Fitting a helical minibinder to a Pseudomonas DUF3018 protein

A site made of a helix and an adjoining loop poses a mixed chemical problem: a binder has to cover greasy side chains without leaving nearby charges and backbone groups cut off from water and unpaired. The target here is a DUF3018 domain-containing protein from Pseudomonas, and the binder is a 79-residue minibinder with two helices. All structures and binding effects below are computed, and none has been measured.

Target sequence, possibly one domain of the protein: MSYEEKTKQPLSAADRQRLFKERQREAGFRHTTVWIHTETEQEGRQAARDGKPLKPMGTKDPLSWAAGWISEKGKQ

Starting binder: SDELEELFRWVREVKKEIRELEKEFEEFLKRAEESADGEEDEDEILEKAKRYKEVLGQIKDIFRQVVRERLEEAEEEAD

Predicted complex (target, then binder):
């Protein structure tokens, strides 16, 4: 009988997720449904107020920039 | 009502911007594949492209969530 015995023990999914969350918070991120970098989110919001197009690539965090842009555009 | 018309106009505008972003990303992938052909760091370049595709999907998810919230608010105000 060949039972699957692990000769290597990588970090569990829970341990990897916990370490990731700790690193994100230390870097200034906050969590909602997704992790948001708050300064970059505000940059996206300001771009929407200024009438600028959705251009998240090249920013520190494209997802956060886009989230801010989209949310602010919806208020207008 | 005027609120629903404004919402649908906004939805069309944001969808247009997201399609433009998709086109830019597809062009980036094409160029990344061309420059990675036969190069030793090809895996790093393709992994970065994979992450950008994931981020684009997340942006679409955020947009859909905002649309749902705006529709619910507009329906409550129209009642």
């Amino acid at each position: 009988m060949s039972y699957e015995e692990k000769t290597k023990q990588p970090l569990s999914a829970a341990d990897r997720q916990r370490l990731f969350k700790e690193r994100q918070r230390e870097a200034g991120f906050r969590h909602t449904t997704v992790w948001i970098h708050t300064e970059t989110e505000q940059e996206g919001r300001q771009a929407a107020r200024d009438g600028k197009p959705l251009k998240p690539m090249g920013t520190k965090d494209p997802l956060s920039w886009a989230a801010g842009w989209i949310s602010e555009k919806g208020k207008q | 009502s005027d609120e629903l018309e404004e919402l649908f106009r906004w939805v069309r505008e944001v969808k247009k911007e997201i399609r433009e972003l998709e086109k830019e990303f597809e062009e980036f992938l094409k160029r990344a594949e061309e420059s990675a052909d036969g190069e030793e760091d090809e895996d790093e370049i393709l992994e970065k492209a994979k992450r950008y595709k994931e981020v684009l999907g997340q942006i679409k998810d955020i947009f859909r969530q905002v649309v749902r919230e705006r529709l619910e608010e507009a329906e409550e105000e129209a009642d």

The starting binder, which the modelling cannot place reliably on the target, is the initial lead. Substitutions always refer to the binder.

The first design, E77A, is predicted to leave binding about the same. It removes a negative charge near the end of helix 2, but the binder has no dependable placement with either residue, so the starting sequence stays.

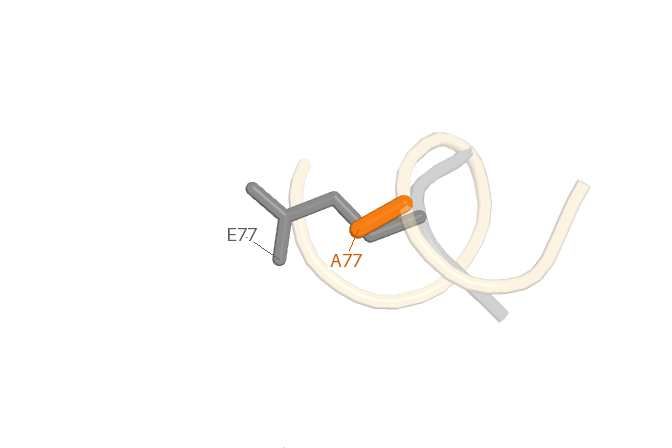
E77A, with the old binder overlaid on the new pose, the old side chain gray and the new one orange; target residues, blue in close-ups, are too distant to appear here. In every panel, a dashed line is a polar contact in that particular model; the discussion ignores those that don't recur across predictions.

E6R+I62L is predicted to strengthen binding greatly and becomes the current lead. The binder now settles into a defined position, where L62 on helix 2 rests against target L63 and A67, while R6 on helix 1 makes no lasting contact. Leucine branches farther from the backbone than isoleucine and may fit this nonpolar patch better, but neither substitution is tested alone.

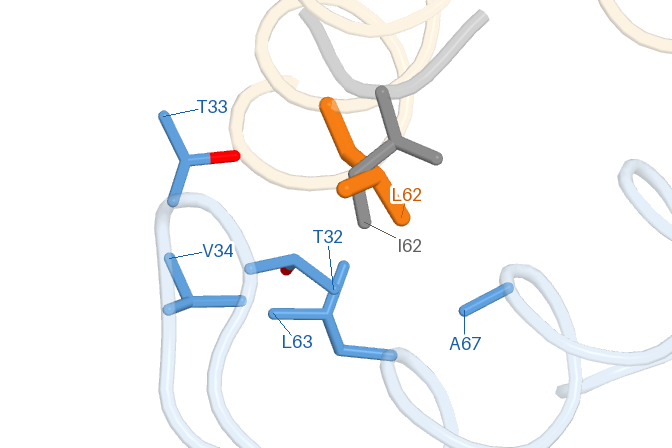
I62L with target T32, T33, V34, L63 and A67.

E17Q+I59Y is expected to be a much weaker binder and is discarded. In the current lead, E17 on helix 1 lies against target P53, L54 and W69 and hydrogen bonds to the L54 backbone, while I59 on helix 2 meets target P56 and A66. The variant has no reliable placement. Losing the carboxylate, crowding in an aromatic ring, or both could be responsible.

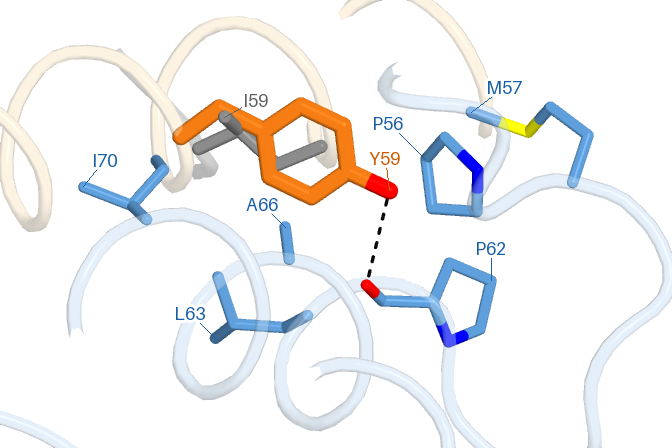
I59Y with target P56, M57, P62, L63, A66 and I70.

With F25Y, predicted binding is essentially unchanged, and F25 stays. Neither ring at this helix 1 position keeps contact with the target, so the added hydroxyl presumably has nothing to offer the interface.

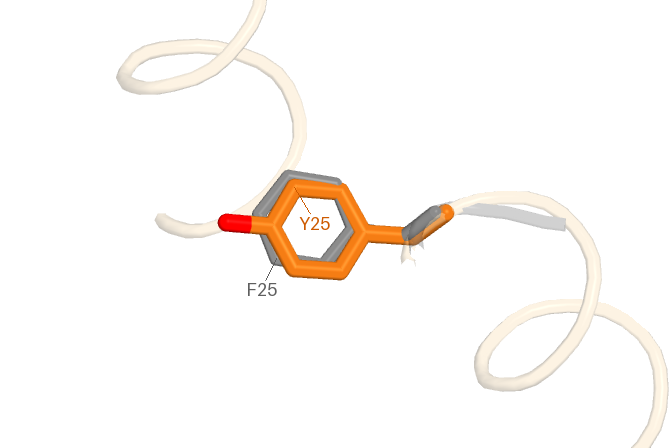
F25Y, with the old binder overlaid on the new pose and no target residue near enough to draw.

I18V+E24Q+I59V is predicted to weaken binding sharply and is dropped. On helix 1 of the current lead, I18 grazes target L54 and E24 forms a salt bridge with target K55. The variant neutralizes that charge, shortens both I18 and I59, and loses its defined position. Looser packing and a lost ion pair are plausible causes that this design cannot separate.

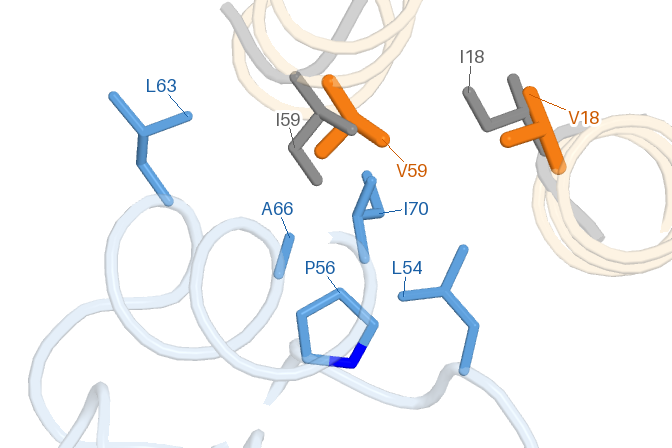
I59V and I18V with target L54, P56, L63, A66 and I70.

R9K+I59M is expected to bind far more weakly, so the current lead stands. R9 on helix 1 has no persistent target partner, whereas I59 sits against target P56 and A66, and the variant cannot be placed with confidence. Since lysine preserves the charge, suspicion falls on trading a compact, branched isoleucine for flexible methionine, though that remains an inference.

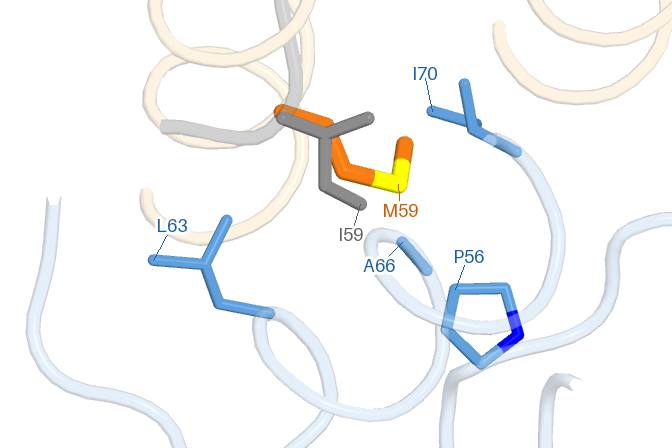
I59M with target P56, L63, A66 and I70.

Q58L is predicted to weaken binding and is not kept. Glutamine and leucine at this helix 2 position both lean on target L63, so the contacts do not explain the loss. A hydrophobic neighbor does not guarantee that a more hydrophobic residue will help.

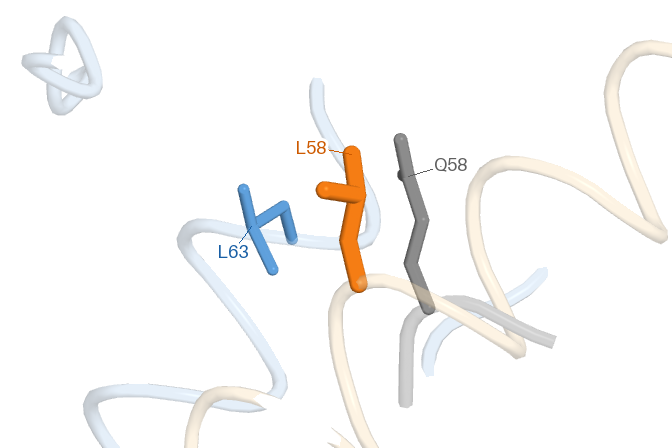
Q58L beside target L63.

A weaker binder is also expected from E24V, which is set aside. The salt bridge to target K55 disappears, and valine finds no steady contact in its place. Because this substitution comes alone, it suggests that the acid is useful here, although valine's modest helix propensity may also contribute.

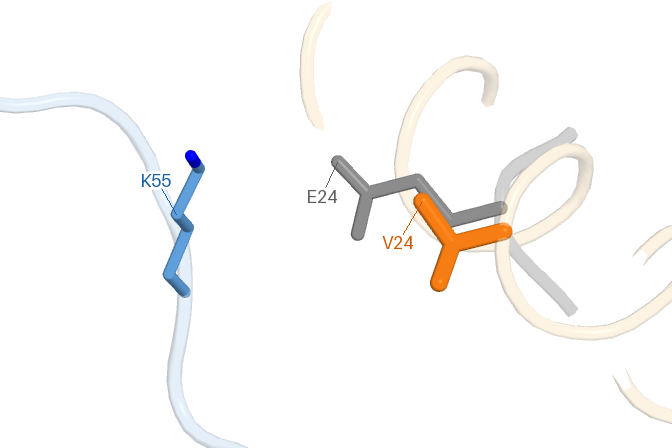
E24V beside target K55.

V14T+E17D+L21I is predicted to weaken binding severely and is rejected. These positions run along one face of helix 1: V14 touches target I70, E17 bonds to the target loop, and L21 covers target L54 and P56. The substitutions look conservative, but they add a hydroxyl, shorten the acid's reach and move a branch point. Together they leave no credible bound arrangement, and the blame cannot be divided.

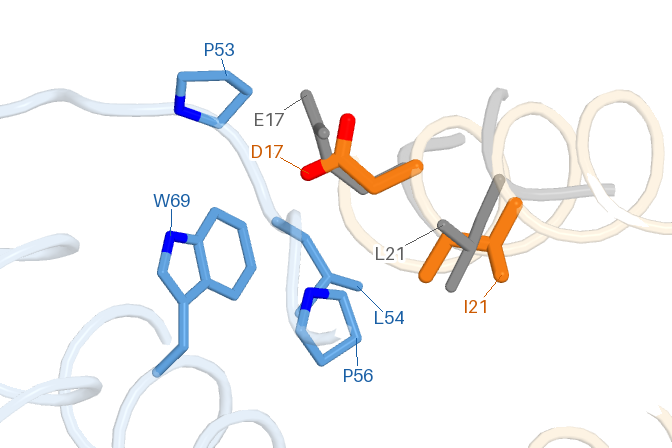
E17D and L21I with target P53, L54, P56 and W69.

E17L+Y52L+R70P is expected to be a far weaker binder and goes no further. On helix 2 of the current lead, Y52 rests on target M57 and R70 brushes target S71 and G74. The variant has no settled position, for several possible reasons. L17 cannot make the side-chain hydrogen bond to target L54, L52 lacks the aromatic surface, and proline tends to disrupt a helix.

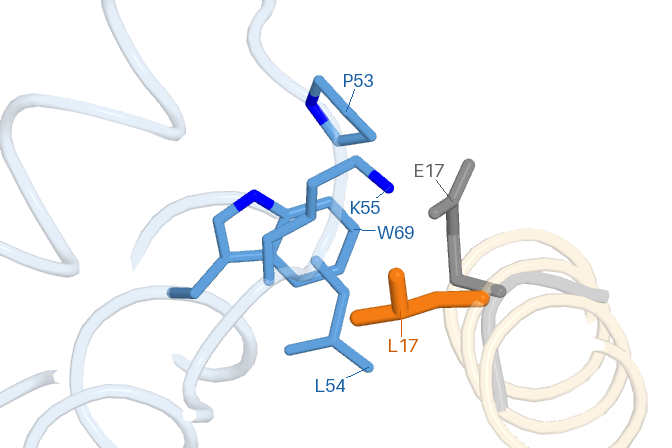
E17L, overlaid on the earlier design's pose, with target P53, L54, K55 and W69.

For E24D+D43E, the prediction is little change in binding, and the current lead is retained. D24 still pairs with target K55, suggesting that a shorter acid can do this job. Position 43 on helix 2 has no consistent target contact with either residue.

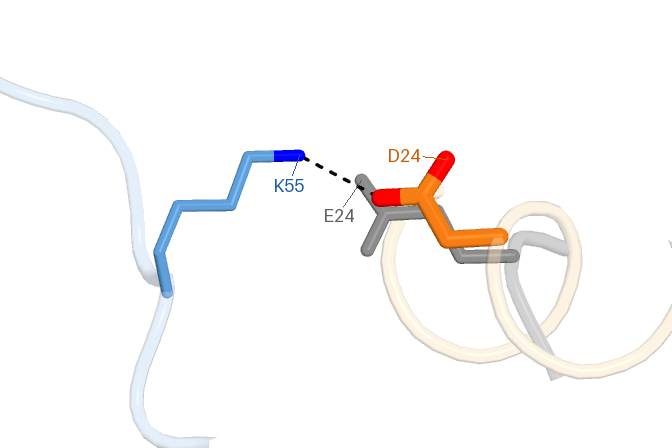
E24D beside target K55.

I18M is predicted to weaken binding, so I18 stays. Methionine turns a glancing touch on target L54 into fuller packing, and binder I59 gains contact with target L63. Those gains do not account for the result, and they caution against judging a design by added contact alone.

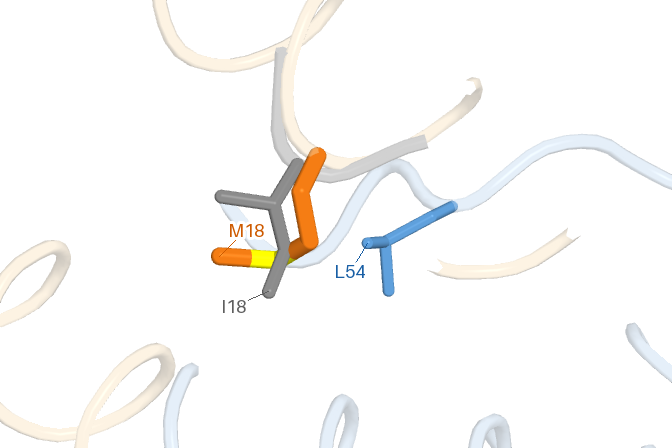
I18M beside target L54.

E17K is expected to give a much weaker binder and is discarded. This substitution alone erases the reliable placement in which glutamate nestles against target P53, L54 and W69. A likely reading is that the carboxylate accepts a hydrogen bond from the L54 backbone, which lysine cannot do. A need for both its charge and its reach would also fit the glutamine, aspartate and leucine designs, though those carry other substitutions.

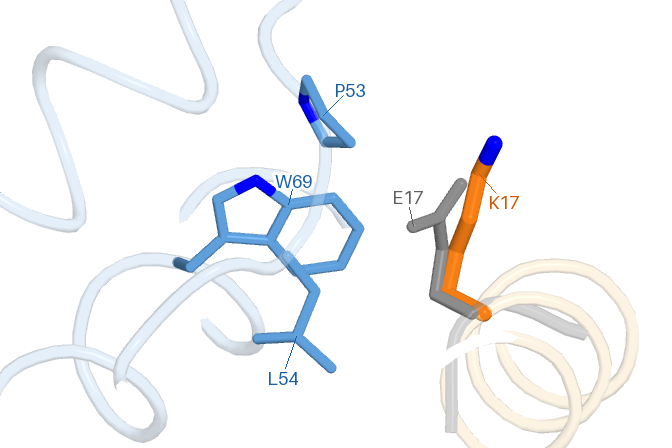
E17K, overlaid on the earlier design's pose, with target P53, L54 and W69.

E24D+Y52F+A74T is predicted to strengthen binding, and all three substitutions enter the current lead. D24 keeps the salt bridge to target K55, F52 keeps the contact with target M57, and position 74 on helix 2 still has no regular partner. Removing the tyrosine hydroxyl may suit the nonpolar methionine, and E24D looks neutral in its earlier pairing, but the unchanged contacts do not identify the source of the gain.

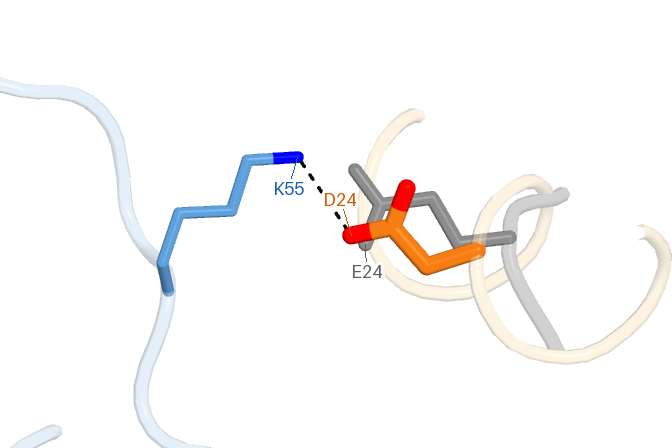
E24D with target K55.

R6K+I59K is predicted to weaken binding greatly and is not carried forward. R6 has no stable contact to lose, while I59 sits on target A66 in the current lead. The variant no longer docks convincingly, plausibly because it puts a charge on a nonpolar patch. Every design replacing I59 fares badly, which points to a need for isoleucine's shape as well as its hydrophobicity, although none changes it alone.

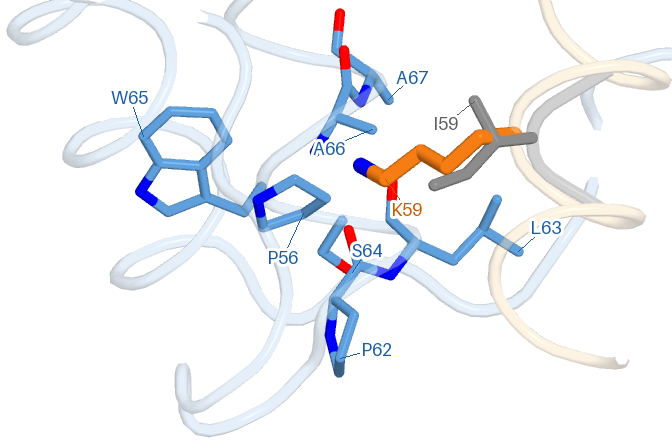
I59K, overlaid on the earlier design's pose, with target residues including P56, L63, A66 and A67.

V66M is expected to be a stronger binder and becomes the current lead. Valine at this helix 2 position makes no sustained target contact, whereas methionine reaches target A67 and I70. The gain belongs to this one substitution, probably because the longer, flexible side chain covers nonpolar surface beyond valine's reach.

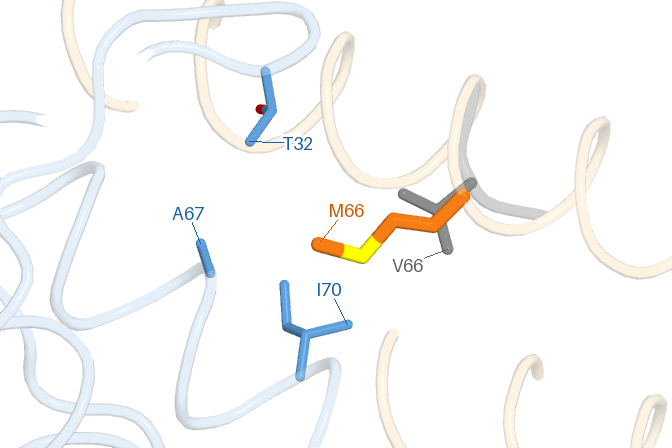
V66M with target T32, A67 and I70.

The best design overall carries E6R+E24D+Y52F+I62L+V66M+A74T. It has a confidently modelled interface and is expected to be a far stronger binder than the start.

Final binder: SDELERLFRWVREVKKEIRELEKDFEEFLKRAEESADGEEDEDEILEKAKRFKEVLGQIKDLFRQMVRERLEETEEEAD

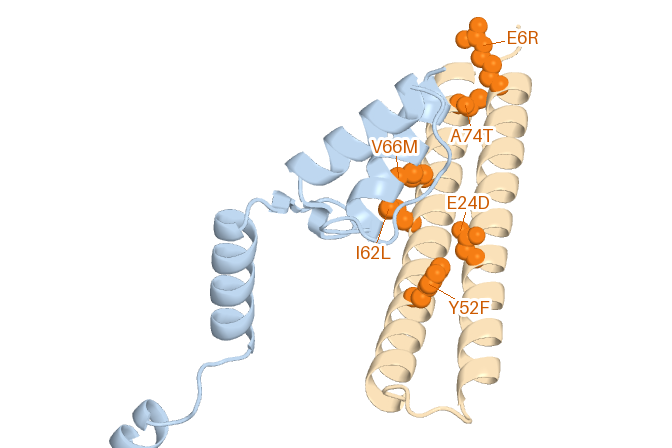
The final complex, with the target pale blue, the binder pale orange and side chains that differ from the start shown as orange spheres.

Against this target, the predictions favor a closely fitted, mostly nonpolar face on binder helix 2. F52 and V55 cover target M57, I59 meets target A66, L62 spans target L63 and A67, and F63 lies on target I70. Position 66 benefits from a hydrophobic side chain long enough to reach target A67 and I70. Two polar residues complete this face, with Q58 against target L63 and R70 hydrogen bonding to the target G74 backbone.

On binder helix 1, the predictions favor glutamate at 17 for the target L54 backbone and either acid at 24 for target K55. Nonpolar V14 and L21 rest on target I70 and P56, respectively. Binder W10 hydrogen bonds to the backbone of target I70 and lies against target I70, K73 and G74, although, like V55 and F63, it is never varied.

The predictions argue against reversing the charge at 17, removing the acid at 24, and using methionine at 18 or leucine at 58. Less directly, since the evidence comes from combined substitutions, they also discourage replacing I59 or putting proline into helix 2.